# Edits to a nanobody against an actinomycete glutaredoxin-like protein

Target, a glutaredoxin-like protein from Actinomycetes (possibly a single domain): MSGNTGNTVNTVTFVDRVGCHLCDEAKETVTHVIDSVAQETGYMWTLNVVDVDSDSELLELYDWEVPVVLINGRQHSFHRVDERRLKASLIRATRTNTH

Starting nanobody: QVQLQESGGGLVQPGGSLRLSCAASGSTISDYAMGWYRQAPGKQREPVAISDVDGNTLYAEPVKGRFTISRDNAQNKVYLQMNSLKPEDTAVYYCWLDTEGLTGRSWGQGTQVTVSS

The site centred on the target's R74–F78 strand and nearby helical residues, including L58, L61, W64 and E65. Numbering is sequential along each chain and follows no antibody scheme. All structures and binding outcomes came from computer models, and none was measured.

## 1. A33T and D98G

Binder A33, in CDR1, made a backbone hydrogen bond with target Q75, and D98, in CDR3, lay against the same residue. In terms of predicted binding, the pair was an improvement over the starting design, and it became the running best.

T33 kept the backbone bond and added hydrogen bonds to the backbone of target Q75 and H76, while G98 only grazed R74 and Q75. The added hydroxyl or the removal of a crowded carboxylate may have helped.

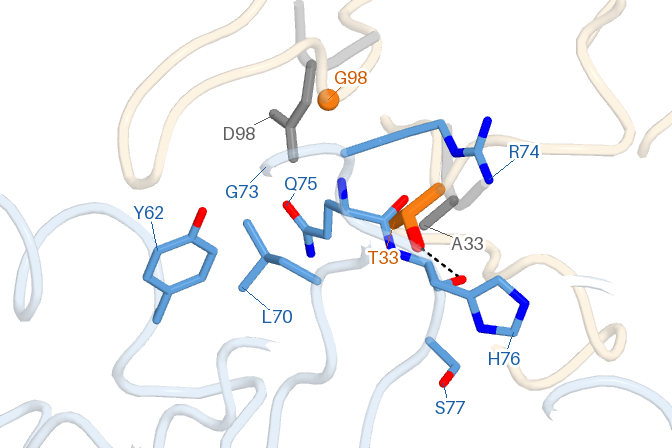
A33T and D98G near target R74, Q75 and H76, with old side chains gray, new ones orange and target residues blue. Throughout, dashed lines are the polar contacts of just the one model drawn; the discussion ignores those that don't recur across predictions.

## 2. D52I and W96N

Binder D52, in CDR2, contacted target S77 and F78 and hydrogen-bonded to the F78 backbone. W96, in CDR3, rested on target Q75. Once both edits were made, the binder was predicted to grip far more loosely than the running best.

No reliable pose emerged. Isoleucine cannot form side-chain hydrogen bonds, and asparagine lacks tryptophan's broad surface, so either loss could have been responsible.

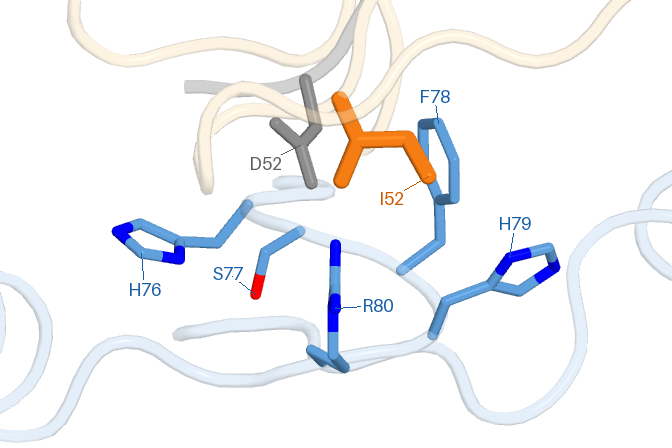
D52I, overlaid on the earlier pose, near target S77, F78 and H79.

## 3. T33F

Binder T33 was hydrogen-bonded to the backbone of target Q75 and H76. With T33F, the binder was expected to bind about equally well, and T33 was retained.

F33 lost those bonds but lay along target Q75 through F78. Elsewhere, binder E100 gained a salt bridge with target R74. Broader packing and new contacts plausibly offset the lost bonds.

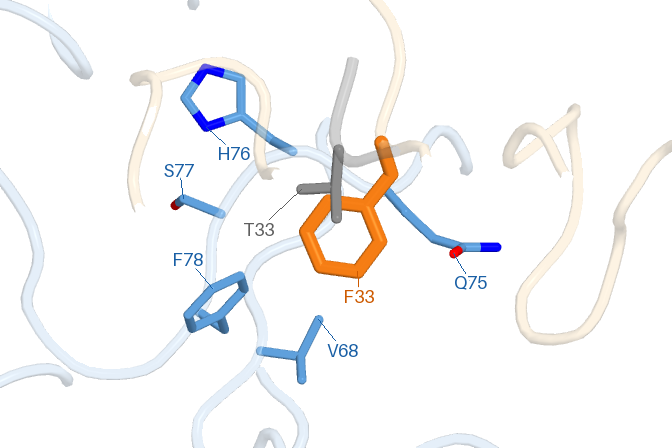
T33F beside target Q75, H76, S77 and F78.

## 4. T103H and R105T

In CDR3, binder T103 touched target E57 and L61. R105 lay against target L61, hydrogen-bonded to its backbone and formed a salt bridge with E65. The predicted call on this pair was reduced binding.

H103 hydrogen-bonded to target E57, and binder E100 paired with target R74, but T105 kept only the L61 packing. Losing arginine's polar contacts may have outweighed the gains.

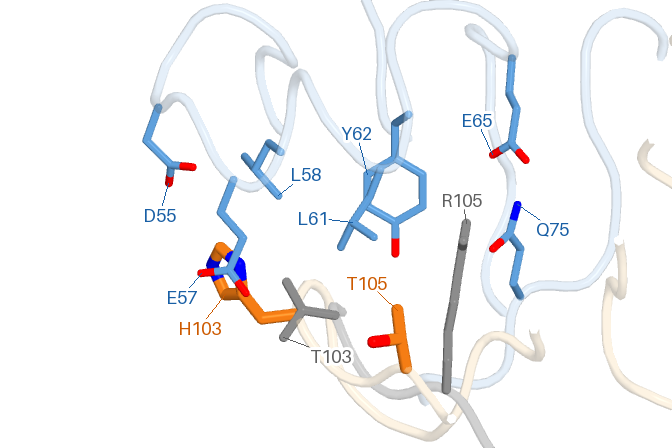
T103H and R105T near target E57, L58, L61 and E65.

## 5. L58N and L102S

Binder L58, in CDR2, sat against target W64, E65, F78 and H79. Binder L102, in CDR3, touched target V50 and L58, and its backbone hydrogen-bonded to Y62. With both replaced, the running best remained the better predicted binder.

N58 kept all but the E65 contact, whereas S102 had no lasting hold on the target. Binder G101 and T103 lost contacts too, suggesting that the loop had needed a nonpolar anchor.

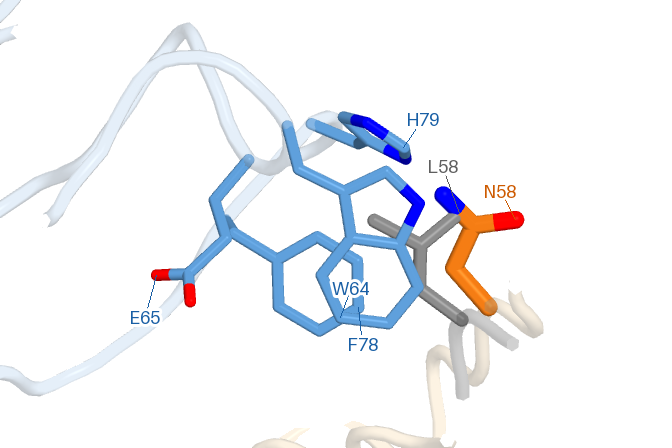
L58N beside target W64, E65, F78 and H79.

## 6. R105Y

This edit changed only binder R105, the partner of target L61 and E65. In the R105Y variant, the modelled interaction was weakened.

Y105 still lay on target L61 but made neither the backbone bond nor the salt bridge, and a new hydrogen bond from binder Y32 to target R74 apparently did not compensate. Arginine's polar end probably mattered in this pose.

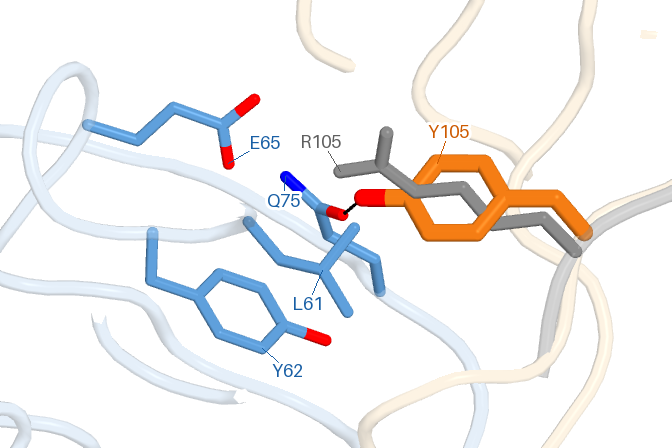
R105Y near target L61, Y62 and E65.

## 7. L102D

Binder L102, which contacted target V50, L58 and Y62, became aspartate. For predicted binding, this was a step backward from the running best.

Like serine, aspartate found no stable partner. Binder G101 again lost its backbone bond with target G73, and T103 left target E57 and L61. A carboxylate is costly to bury, which likely kept the loop off this hydrophobic patch.

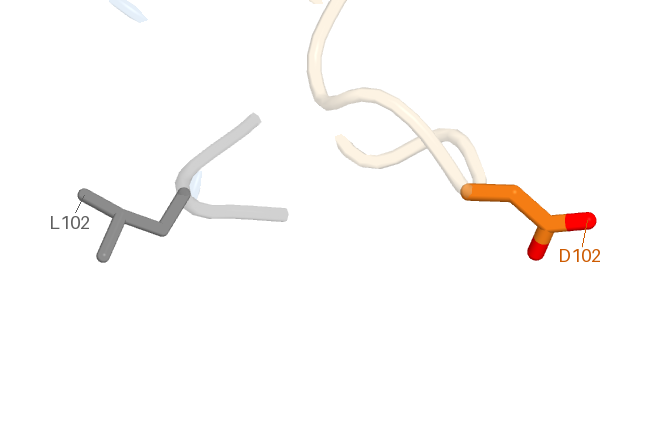
L102D, with the earlier binder overlaid on the variant's pose.

## 8. Y32E and W96E

Binder Y32, in CDR1, rested on target R74, and W96 on target Q75. Once both became glutamate, the computed grip was far looser than that of the running best.

The variant could not be placed reliably. Glutamate might have paired with R74, but any such attraction seemingly failed to replace the aromatic surfaces. Both variants lacking W96 fared very poorly, although neither changed it alone.

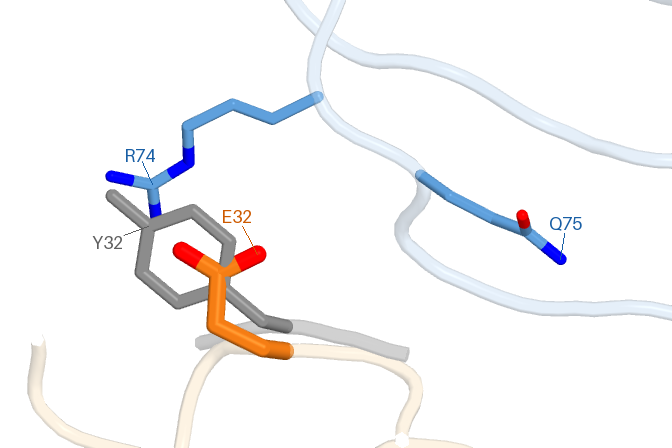
Y32E near target R74 and Q75.

## 9. T99L and R105K

Binder T99, in CDR3, only brushed target G73, R74 and Q75, while R105 engaged target L61 and E65. With these edits, the binder was expected to bind worse.

No dependable pose was available to explain this. Lysine keeps the charge but offers fewer hydrogen-bond donors than arginine, and leucine may have crowded the loop.

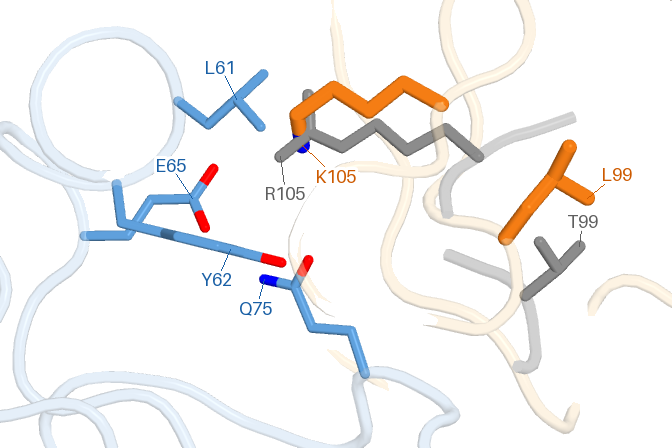
R105K and T99L near target L61, Y62, E65 and Q75.

## 10. S51N and G98L

Binder S51, in CDR2, made marginal contact with target F78, as G98 did with target R74 and Q75. The prediction for the pair was reduced binding.

The pose was uncertain. Both edits enlarged small residues, so crowding beside the target strand was possible, as was distortion of the binder's own loops.

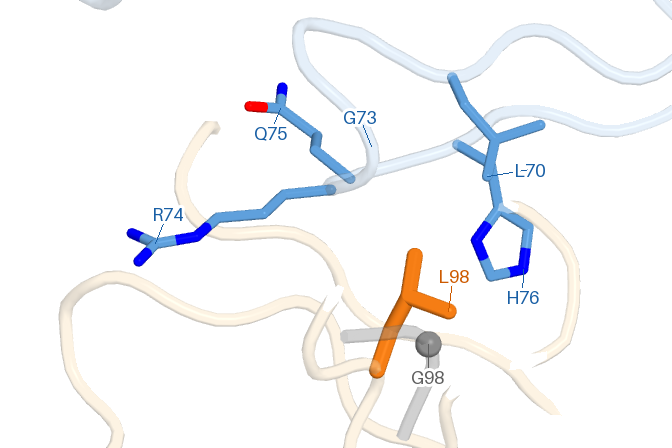
G98L near target G73, R74, Q75 and H76.

## 11. L58V and R105G

Binder L58 lay against target W64, E65, F78 and H79, and R105 engaged target L61 and E65. Against this variant, the running best was predicted to stay the better binder.

V58 no longer reached target E65, and G105 made no consistent contact, although binder L102 gained packing on target Y62 and L70. The loss of arginine could have sufficed, as R105Y suggested, so the effect of valine remained unclear.

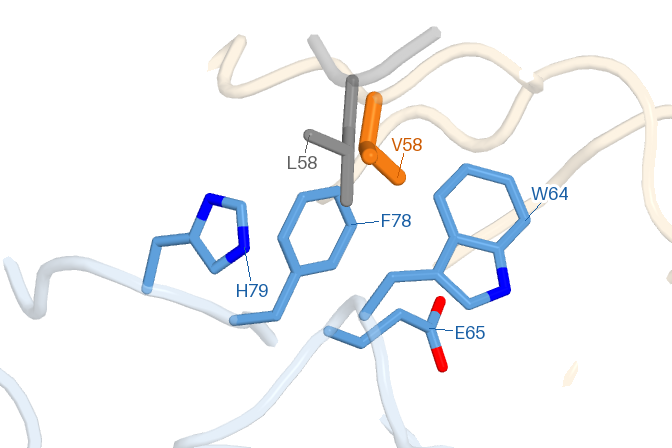
L58V beside target W64, E65, F78 and H79.

## 12. G98A

Binder G98 sat at the fringe of target R74 and Q75. In the G98A variant, the modelled interaction was roughly preserved, and glycine was retained.

A98 only skimmed target Q75, and binder L102 picked up target L70. The position apparently had room for a methyl group but gained little from it.

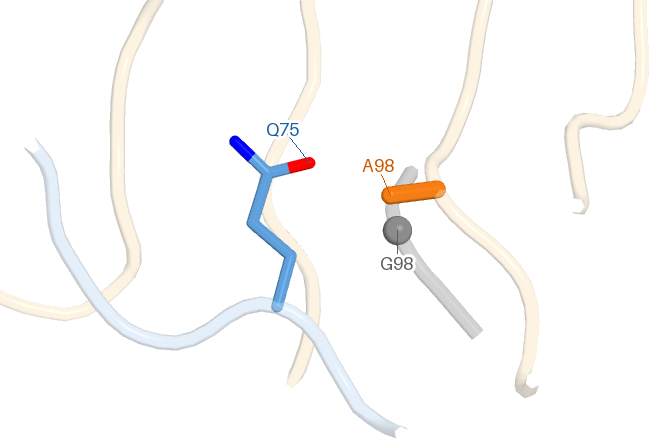
G98A beside target Q75.

## 13. I50P

Binder I50, in CDR2, packed against target W64, E65 and F78. In terms of predicted binding, I50P was an improvement over the running best and was carried forward.

P50 touched the same residues, so the contacts did not explain the gain. Its compact, rigid ring may have fitted the aromatic side chains more closely.

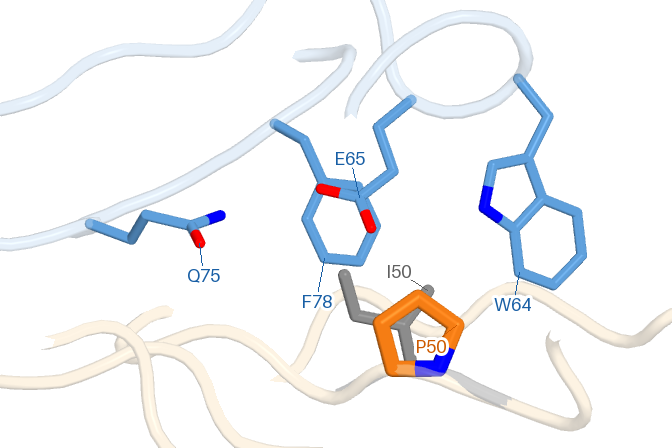
I50P beside target W64, E65 and F78.

## 14. D52N and G101Y

Binder D52 contacted target S77 and F78, hydrogen-bonding to the latter's backbone. G101, in CDR3, made only a backbone bond with target G73. Once both edits were made, the binder was predicted to grip more tightly, and this variant became the running best.

N52 kept the aspartate's contacts. Y101 retained the G73 bond and spread over target T13, V50, L58 and L70. Binder D31 gained hydrogen bonds with target H76 and S89, while binder V53 and N56 lost theirs to H76 and F78. Covering the hydrophobic patch was a likely source of the gain, but neither edit was tested alone.

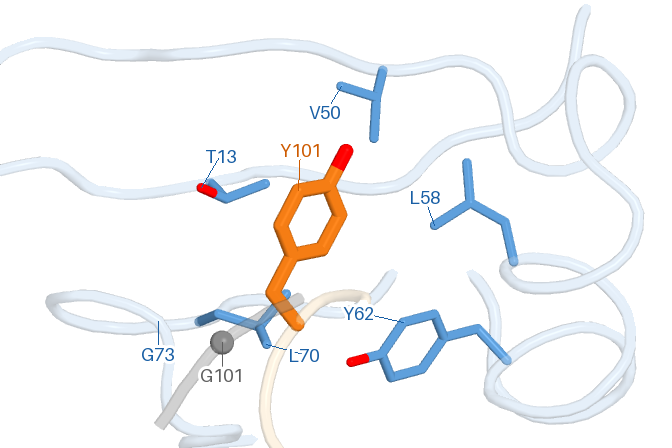
G101Y near target T13, V50, L58, L70 and G73.

## 15. T33I and Y101W

Binder T33 hydrogen-bonded with the backbone of target Q75 and H76, and Y101 covered the patch around target V50 and L70. With these edits, the binder was expected to bind far worse.

No trustworthy pose resulted. Tryptophan may have been too large for the patch. Isoleucine removed a hydroxyl, though the earlier tolerance of T33F argued against that loss as the sole cause.

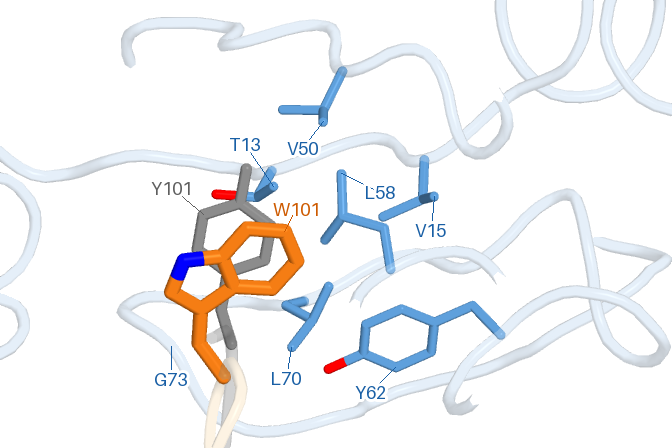
Y101W near target T13, V50, L58 and L70.

## 16. D31Q and G98Y

Binder D31, in CDR1, formed a salt bridge with target R92 and hydrogen bonds with S89 and H76. G98 lightly touched target R74 and Q75. The predicted call was sharply reduced binding.

Again the pose was unresolved. Glutamine cannot form the salt bridge, and tyrosine, like leucine before it, may have been too bulky at position 98.

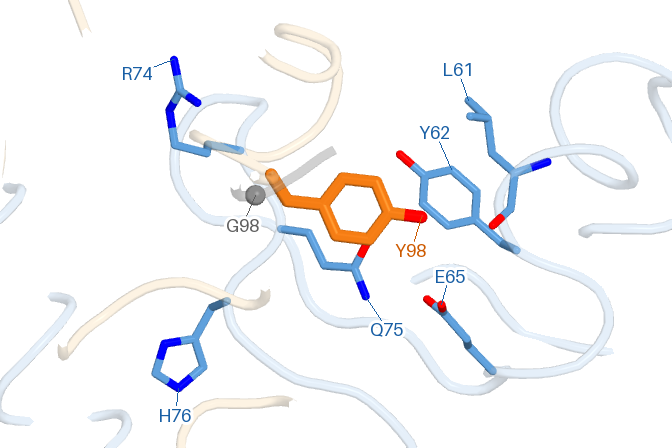
G98Y, overlaid on the earlier pose, near target Y62, R74 and Q75.

## The final design and what the target favors

The best design was variant 14, carrying A33T, I50P, D52N, D98G and G101Y: QVQLQESGGGLVQPGGSLRLSCAASGSTISDYTMGWYRQAPGKQREPVAPSNVDGNTLYAEPVKGRFTISRDNAQNKVYLQMNSLKPEDTAVYYCWLGTEYLTGRSWGQGTQVTVSS

Its predicted binding was far better than that of the starting design, with moderate confidence in the modelled interface.

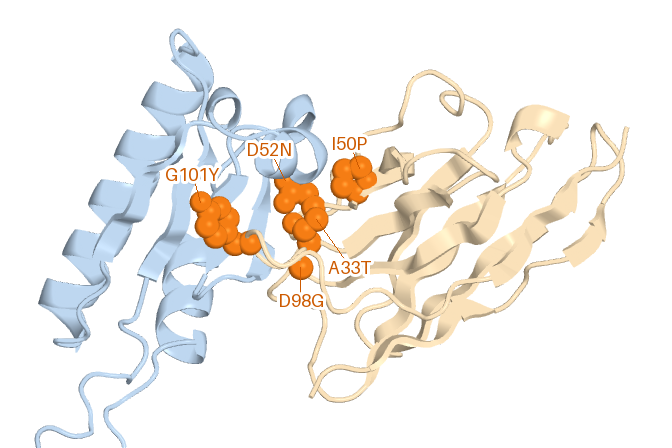
The final complex, with the target pale blue, the binder pale orange and side chains changed from the start as orange spheres.

The predictions favored hydrogen bonding along the target's Q75–F78 strand, supplied by binder T33 and N52, although phenylalanine served about as well at 33. On either side they favored nonpolar packing: binder P50 and L58 against target W64 and F78, and binder Y101, supported by L102, on the patch formed by target T13, V50, L58 and L70. Acidic binder residues D31, D54 and E100 paired with target R92, R80 and R74, respectively, though none was tested alone.

The predictions disfavored serine or aspartate at binder 102 and, from combined edits only, bulk at 98, tryptophan at 101 and loss of the aromatics at 32 and 96. Every variant replacing binder R105 was also predicted to bind worse. In the final model, however, R105 had left target E65 and lay near the like-charged R74, so that preference may have belonged to the earlier pose.